Mutating an antibody Fv against a winged helix-turn-helix domain

The antibody covers a largely aromatic, helical face of a winged helix-turn-helix domain-containing protein, along with two neighboring loops that offer a lysine and exposed backbone groups.

Target sequence: MEFIKPRRKITYKERIQQIGELLNKYGEVSQIDLFKKWQITPHYIRTLLLYAKQVYTYAEYDEENGVLYIPERKQKGEASNE

Starting Fv, heavy chain (HC) and light chain (LC): VH: EVQLQESGPSLVKPSQTLSLTCSVTGDSVSDGYWSWIRKFPGNKLEYMGYIDFYGDTDYHPSLKSRISITRDTSKNQHYLQLSSVTTEDTATYYCANIEEGYWGEGTLVTVSA VL: DIVLTQSPATLSVTPGDSVSLSCRASQSIDPFLHWYQQKSHESPRLLIKYASTLESGIPSRFSGSGSGTDFTLSINSVETEDFGMYFCQQVISKILTFGGGTKLEIK

Predicted starting complex, target first:
Amino acid sequence: MEFIKPRRKITYKERIQQIGELLNKYGEVSQIDLFKKWQITPHYIRTLLLYAKQVYTYAEYDEENGVLYIPERKQKGEASNE
Amino acid sequence: EVQLQESGPSLVKPSQTLSLTCSVTGDSVSDGYWSWIRKFPGNKLEYMGYIDFYGDTDYHPSLKSRISITRDTSKNQHYLQLSSVTTEDTATYYCANIEEGYWGEGTLVTVSA
Amino acid sequence: DIVLTQSPATLSVTPGDSVSLSCRASQSIDPFLHWYQQKSHESPRLLIKYASTLESGIPSRFSGSGSGTDFTLSINSVETEDFGMYFCQQVISKILTFGGGTKLEIK
Repeated sequence: MEFIKPRRKITYKERIQQIGELLNKYGEVSQIDLFKKWQITPHYIRTLLLYAKQVYTYAEYDEENGVLYIPERKQKGEASNE
Repeated sequence: EVQLQESGPSLVKPSQTLSLTCSVTGDSVSDGYWSWIRKFPGNKLEYMGYIDFYGDTDYHPSLKSRISITRDTSKNQHYLQLSSVTTEDTATYYCANIEEGYWGEGTLVTVSA
Repeated sequence: DIVLTQSPATLSVTPGDSVSLSCRASQSIDPFLHWYQQKSHESPRLLIKYASTLESGIPSRFSGSGSGTDFTLSINSVETEDFGMYFCQQVISKILTFGGGTKLEIK
């Protein structure tokens, strides 16, 4: 009898929380990074990012590049504070 | 151990509405994406549409005028309704969660006078 | 609309042969392609996800490769349990699509 270990389930609520953690830590989170992390479809990731934007109201979503980000932190980075 | 089970009538008359239920155990229909797929005689598969964790739906363009996917989270079920059926809707119908790789056993629905 | 064209439609082989099944997409979808096996009277079984990732519990004789528009499912040394239908599926769109299938049958 072969054992097949069940996959650990990640709920959409846990995914939204993880998006928030990445967003706050790095100032942004991309569809590409989440695909690498979760291996779920691009449409599901996009839906999660749009829902996360409703939860994390300080963030904006860049549809062209598939990135949820905090505008204040991106503009300061561009202004060469480092 | 997640299980998906399709149920509903196996014979439907032309012009009627085909109604199927997917009962889910071991996971929540409030989470993820829940889909209907059908397999025609001749082994052709068609993705019919989905309902997501938010309750939003989208459908195959050829079916948009006559398909509805809904859910009841308290019963942990999701549903397919396909109106105005013809014999060309004869197929084996599956419910699935593609992301997780869950598939029901399928139910053959024959549309015949 | 993304069209997936599978070839050949039927592939007749002897157990022990190594085979390759082709799926061609009408536009670049790399790596968003899955492979399924479906035996008679069974539900589809996911074999390969995202072009090349072997699903847990699937024998290592199965592998996926390809990029852009051209994808291949390879079976190294076909076993009698492998005969059946094989489908590719694009997973980049909201509405997913399947290829027309390849029937793998005993010669």

Residues are numbered sequentially along each chain. All structures and outcomes here are computed, and none has been confirmed by experiment. Each design is made from the baseline, the best design so far, and compared with it.

Design 1. HC E99D shortens a CDR-H3 glutamate that hydrogen bonds to target Thr41, including its backbone, and rests against Tyr44. Predicted affinity is essentially unchanged, so the baseline stays. Aspartate keeps the Thr41 bonds and touches Ile40 instead of Tyr44, suggesting that either acid can reach this loop.

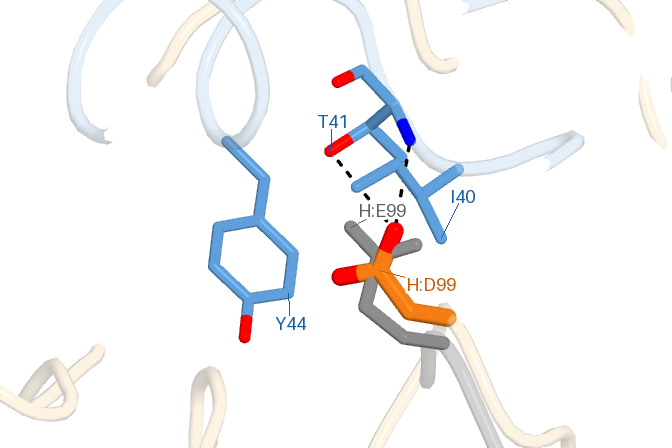
HC E99D beside target Ile40, Thr41 and Tyr44, with the old side chain gray, the new one orange and target residues blue. These views use one predicted model apiece and draw its polar contacts as dashes; the text follows the consensus of the predictions, so the two can differ.

Design 2. HC Y54Q replaces a CDR-H2 tyrosine lying against target Tyr51. The mutation is computed to be favorable and enters the baseline. Glutamine still lies against Tyr51, so the contacts do not explain the gain. A flexible polar side chain may simply fit here more easily than a ring.

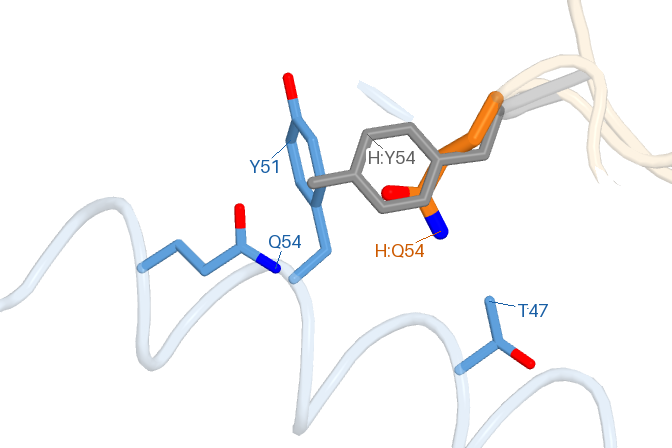
HC Y54Q near target Thr47, Tyr51 and Gln54.

Design 3. HC D31E, HC Y50F and LC K94Y come together. In the baseline, HC Asp31 forms a salt bridge with target Lys9, touches Thr11 and Tyr12, and bonds to the Tyr12 backbone. HC Tyr50 hydrogen bonds to target His43, which LC Lys94 also touches. The design ranks worse and is dropped. HC Glu31 keeps the backbone bond but loses the salt bridge, while HC Phe50 and LC Tyr94 merely touch His43. Either lost polar interaction could contribute.

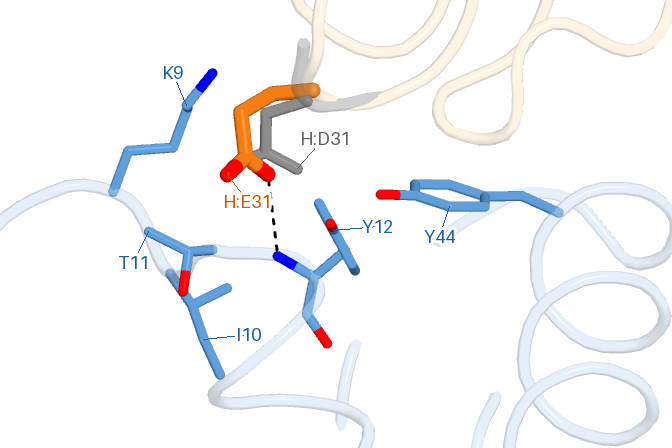
HC D31E with target Lys9, Ile10, Thr11, Tyr12 and Tyr44.

Design 4. HC D27T changes another salt-bridge partner of target Lys9, HC D52Y enlarges a residue grazing Thr47, and LC F32L replaces a ring lying on Phe35 and Pro42. Predicted affinity decreases sharply, and none is kept. HC Thr27 has no lasting target contact, and HC Tyr33 loses its bond to target His43. HC Tyr52 presses on Thr47, while LC Leu32 retains the old partners. Lost charge pairing and added bulk are both plausible causes.

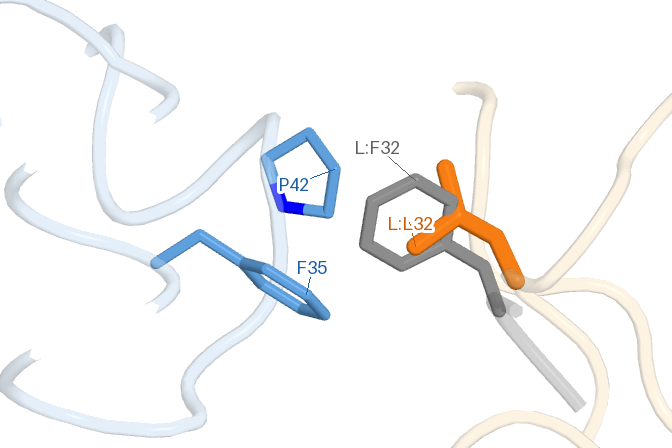
LC F32L against target Phe35 and Pro42.

Design 5. HC E99D returns on the baseline carrying HC Gln54, where the glutamate touches target Ile40, Thr41 and Tyr44 and bonds to Thr41. It is predicted to be harmless but no improvement, so it is not adopted. Aspartate reproduces all these contacts, again suggesting that the carboxylate matters more than its reach.

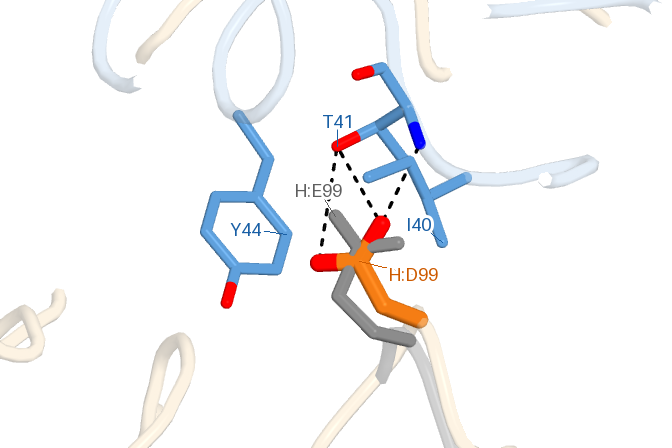
HC E99D with target Ile40, Thr41 and Tyr44.

Design 6. LC I92L swaps a CDR-L3 residue that only brushes target Pro42 for its isomer. The design ranks about level, and the baseline stands. Leucine is just as peripheral, which probably leaves the change in branching little to affect.

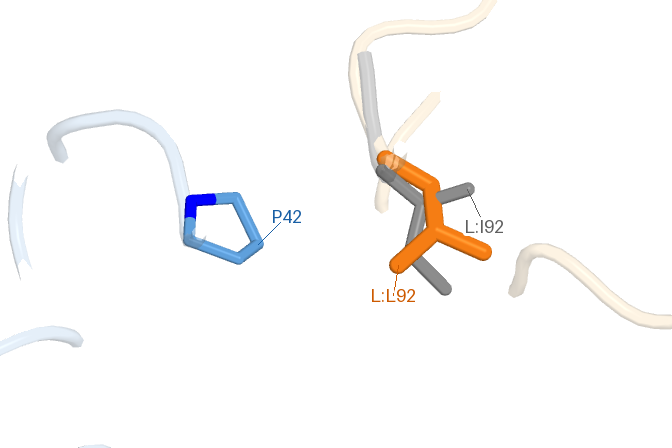
LC I92L beside target Pro42.

Design 7. HC G32W, HC Q54F and LC F32W put large aromatics at a glycine skimming target Tyr44, the glutamine on Tyr51, and the phenylalanine on Phe35 and Pro42. The combination is computed to be strongly unfavorable and is discarded. No reliable bound arrangement emerges, so there are no new contacts to read. Crowding is a reasonable guess, especially where tryptophan replaces glycine.

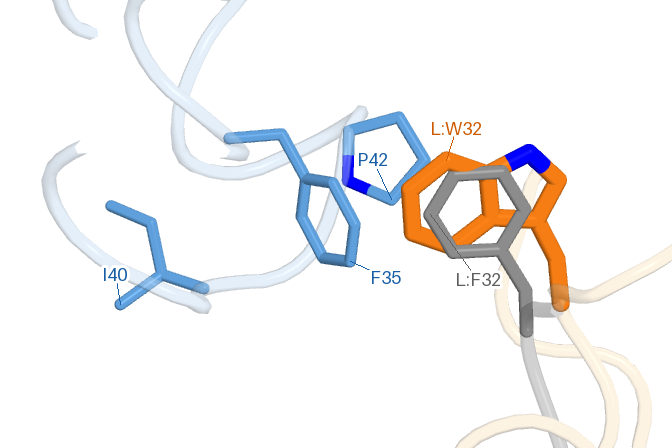
LC F32W with target Phe35, Ile40 and Pro42.

Design 8. HC Y33F, HC E99D and LC L96H are combined. HC Tyr33 in CDR-H1 hydrogen bonds to target His43 and Thr47 and lies against His43 and Tyr44. HC Glu99 bonds to target Thr41, and LC Leu96 makes no persistent contact. Predicted affinity increases, and all three join the baseline. HC Phe33 gives up the hydrogen bonds but nestles against His43, Tyr44 and Thr47, so the hydroxyl appears dispensable. HC Asp99 preserves the Thr41 bonds, and LC His96 stays off the target. Since E99D alone is neutral, the gain may come from snugger ring packing, an indirect effect of LC His96, or the combination.

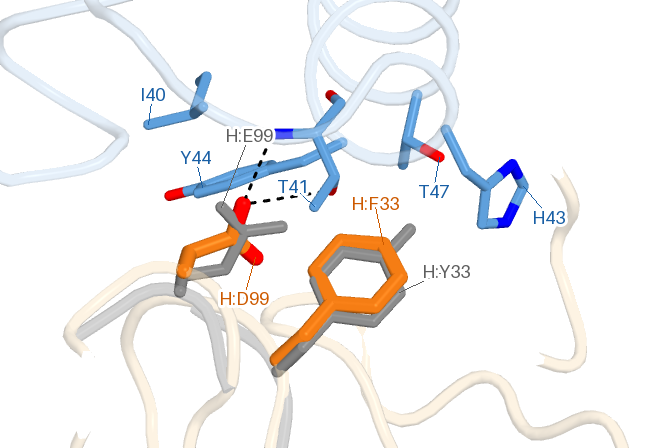
HC E99D and HC Y33F with target Ile40, Thr41, His43, Tyr44 and Thr47.

Design 9. LC T53E adds a charge at a CDR-L2 position in glancing contact with target Gln39. Predicted affinity holds steady, and threonine stays. The glutamate also only grazes Gln39, apparently finding no partner for its charge.

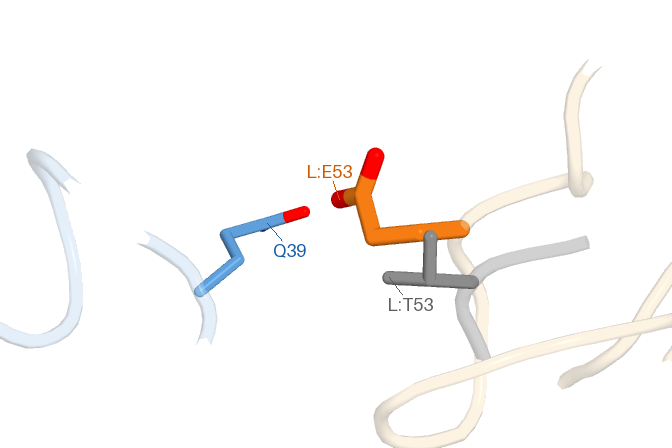
LC T53E near target Gln39.

Design 10. HC D31G removes the side chain paired with target Lys9, HC Y50F removes the hydroxyl bonded to His43, and LC F32I replaces the ring on Phe35 and Pro42. This design ranks far worse and is set aside. HC Gly31 loses both the salt bridge and the Tyr12 backbone bond, and HC Phe50 touches His43 without bonding. LC Ile32 keeps its partners, though LC Pro31 leaves target Phe35. The polar losses echo design 3, but remain entangled.

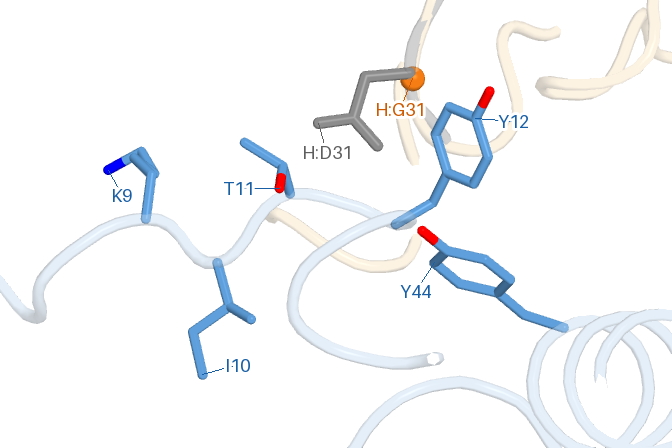
HC D31G with target Lys9, Ile10, Thr11, Tyr12 and Tyr44.

Design 11. HC D52S alters the aspartate grazing target Thr47, HC Q54F alters the glutamine on Tyr51, and LC H96L reverts a residue with no stable target contact. Together they are predicted to be harmful, leaving the baseline unchanged. HC Ser52 falls out of contact, HC Phe54 lies on Tyr51, and LC Leu96 remains apart. A penalty for a ring at HC 54 would agree with design 2, although the other mutations may contribute.

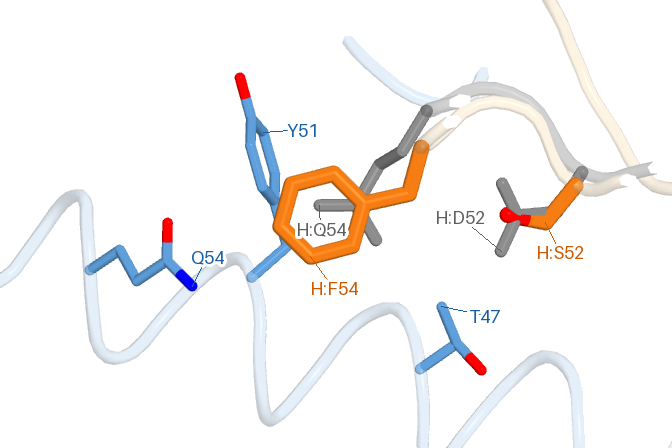
HC Q54F and HC D52S near target Thr47, Tyr51 and Gln54.

Design 12. HC G32N adds a side chain near target Tyr44, and HC Y50V replaces the tyrosine bonded to His43. LC Y50H changes a CDR-L2 tyrosine that covers target Phe35, Gln39 and Ile40 and bonds to the backbone of Gln39, Ile40 and Thr41. Predicted affinity decreases, so the design is dropped. LC His50 retains Phe35 and Gln39 but bonds only to the latter. HC Asn32 and HC Val50 just skim Tyr44 and His43, respectively. HC Asp58 gains a bond to His43, seemingly too little to offset the losses.

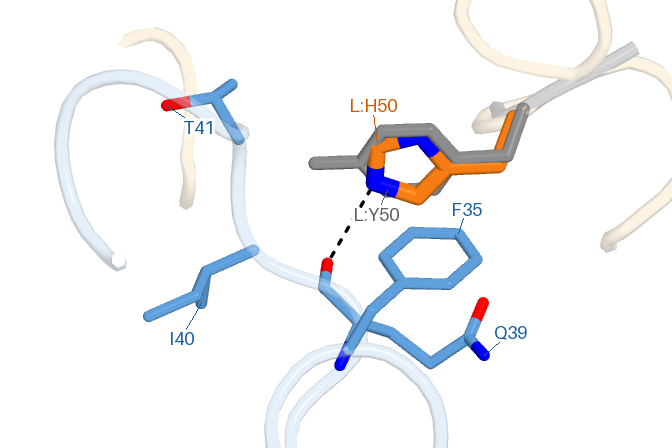
LC Y50H with target Phe35, Gln39, Ile40 and Thr41.

Design 13. HC F53S replaces a CDR-H2 ring seated among target Tyr12, Tyr44, Thr47, Leu48 and Tyr51. LC F32W enlarges the ring on Phe35 and Pro42, and LC Y50I replaces the tyrosine bonded to the target loop. The result is computed to be very unfavorable and is not kept. HC Ser53 reaches only Tyr12, LC Ile50 makes no backbone bonds, and HC Asp99 loses its packing on Thr41. LC Trp32 spreads onto Ile40 and Thr41, and HC Gln54 gains a bond to Tyr12. These gains probably cannot repay the vacated hydrophobic patch and lost loop bonds.

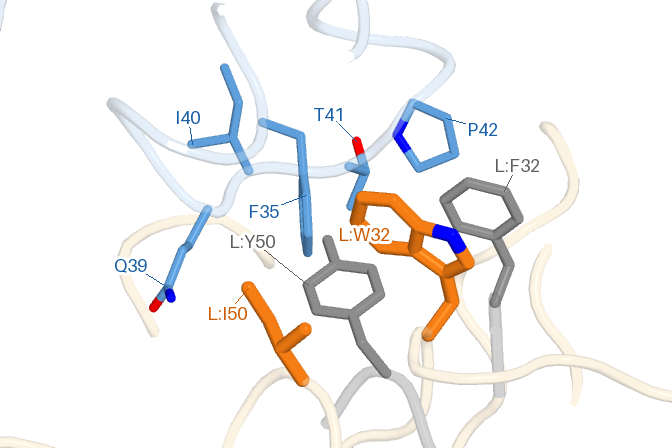
LC Y50I and LC F32W with target Phe35, Gln39, Ile40, Thr41 and Pro42.

Design 14. LC F32S, on its own, removes the CDR-L1 ring lying on target Phe35 and Pro42. The design ranks about the same, and phenylalanine stays. Serine only brushes Pro42, and LC Tyr50 loses its bond to the Gln39 backbone. The ring apparently contributes less than its contacts imply, which cautions against blaming its loss for designs 4 and 10.

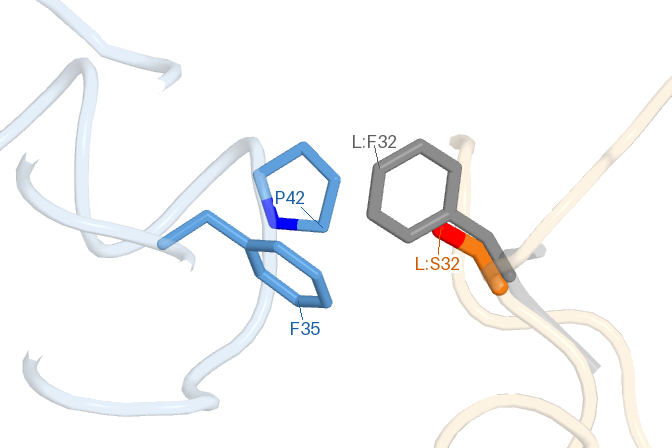
LC F32S beside target Phe35 and Pro42.

Design 15. HC Q54K puts a positive charge in place of the glutamine on target Tyr51. The mutation is computed to be neutral, so glutamine remains. Lysine lies against the same ring, consistent with a site that suits flexible polar side chains, charged or not.

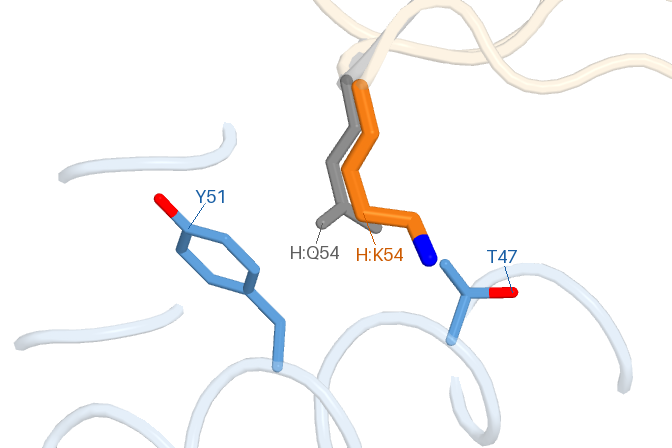
HC Q54K near target Thr47 and Tyr51.

The best overall is design 8, carrying HC Y33F, HC Y54Q, HC E99D and LC L96H. It ranks far better than the start, and its interface is predicted with confidence.

Final Fv: VH: EVQLQESGPSLVKPSQTLSLTCSVTGDSVSDGFWSWIRKFPGNKLEYMGYIDFQGDTDYHPSLKSRISITRDTSKNQHYLQLSSVTTEDTATYYCANIDEGYWGEGTLVTVSA VL: DIVLTQSPATLSVTPGDSVSLSCRASQSIDPFLHWYQQKSHESPRLLIKYASTLESGIPSRFSGSGSGTDFTLSINSVETEDFGMYFCQQVISKIHTFGGGTKLEIK

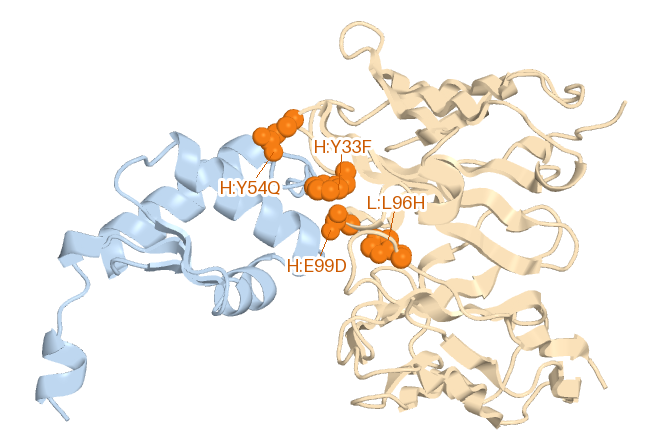
The final complex, with the target pale blue, the binder pale orange and side chains that differ from the start as orange spheres.

Against this target, the predictions favor aromatic packing on the helical face and polar anchors along the loops. HC Phe53 fills the patch around target Tyr12, Tyr44 and Leu48, while HC Phe33 covers His43, Tyr44 and Thr47. HC Asp27 and Asp31 pair with target Lys9, HC Tyr50 bonds to His43, and LC Tyr50 bonds to the backbone from Gln39 to Thr41. Support for these residues comes from combined mutations, so their individual importance is inferred.

Single mutations favor glutamine or lysine at HC 54 beside target Tyr51, and accept either acid at HC 99 facing Thr41. LC 32, 53 and 92 each tolerate the one substitution tried alone. The predictions argue against combinations that shrink HC Phe53, break the Lys9 salt bridges, replace either chain's Tyr50, or add bulk at HC 32 or 52.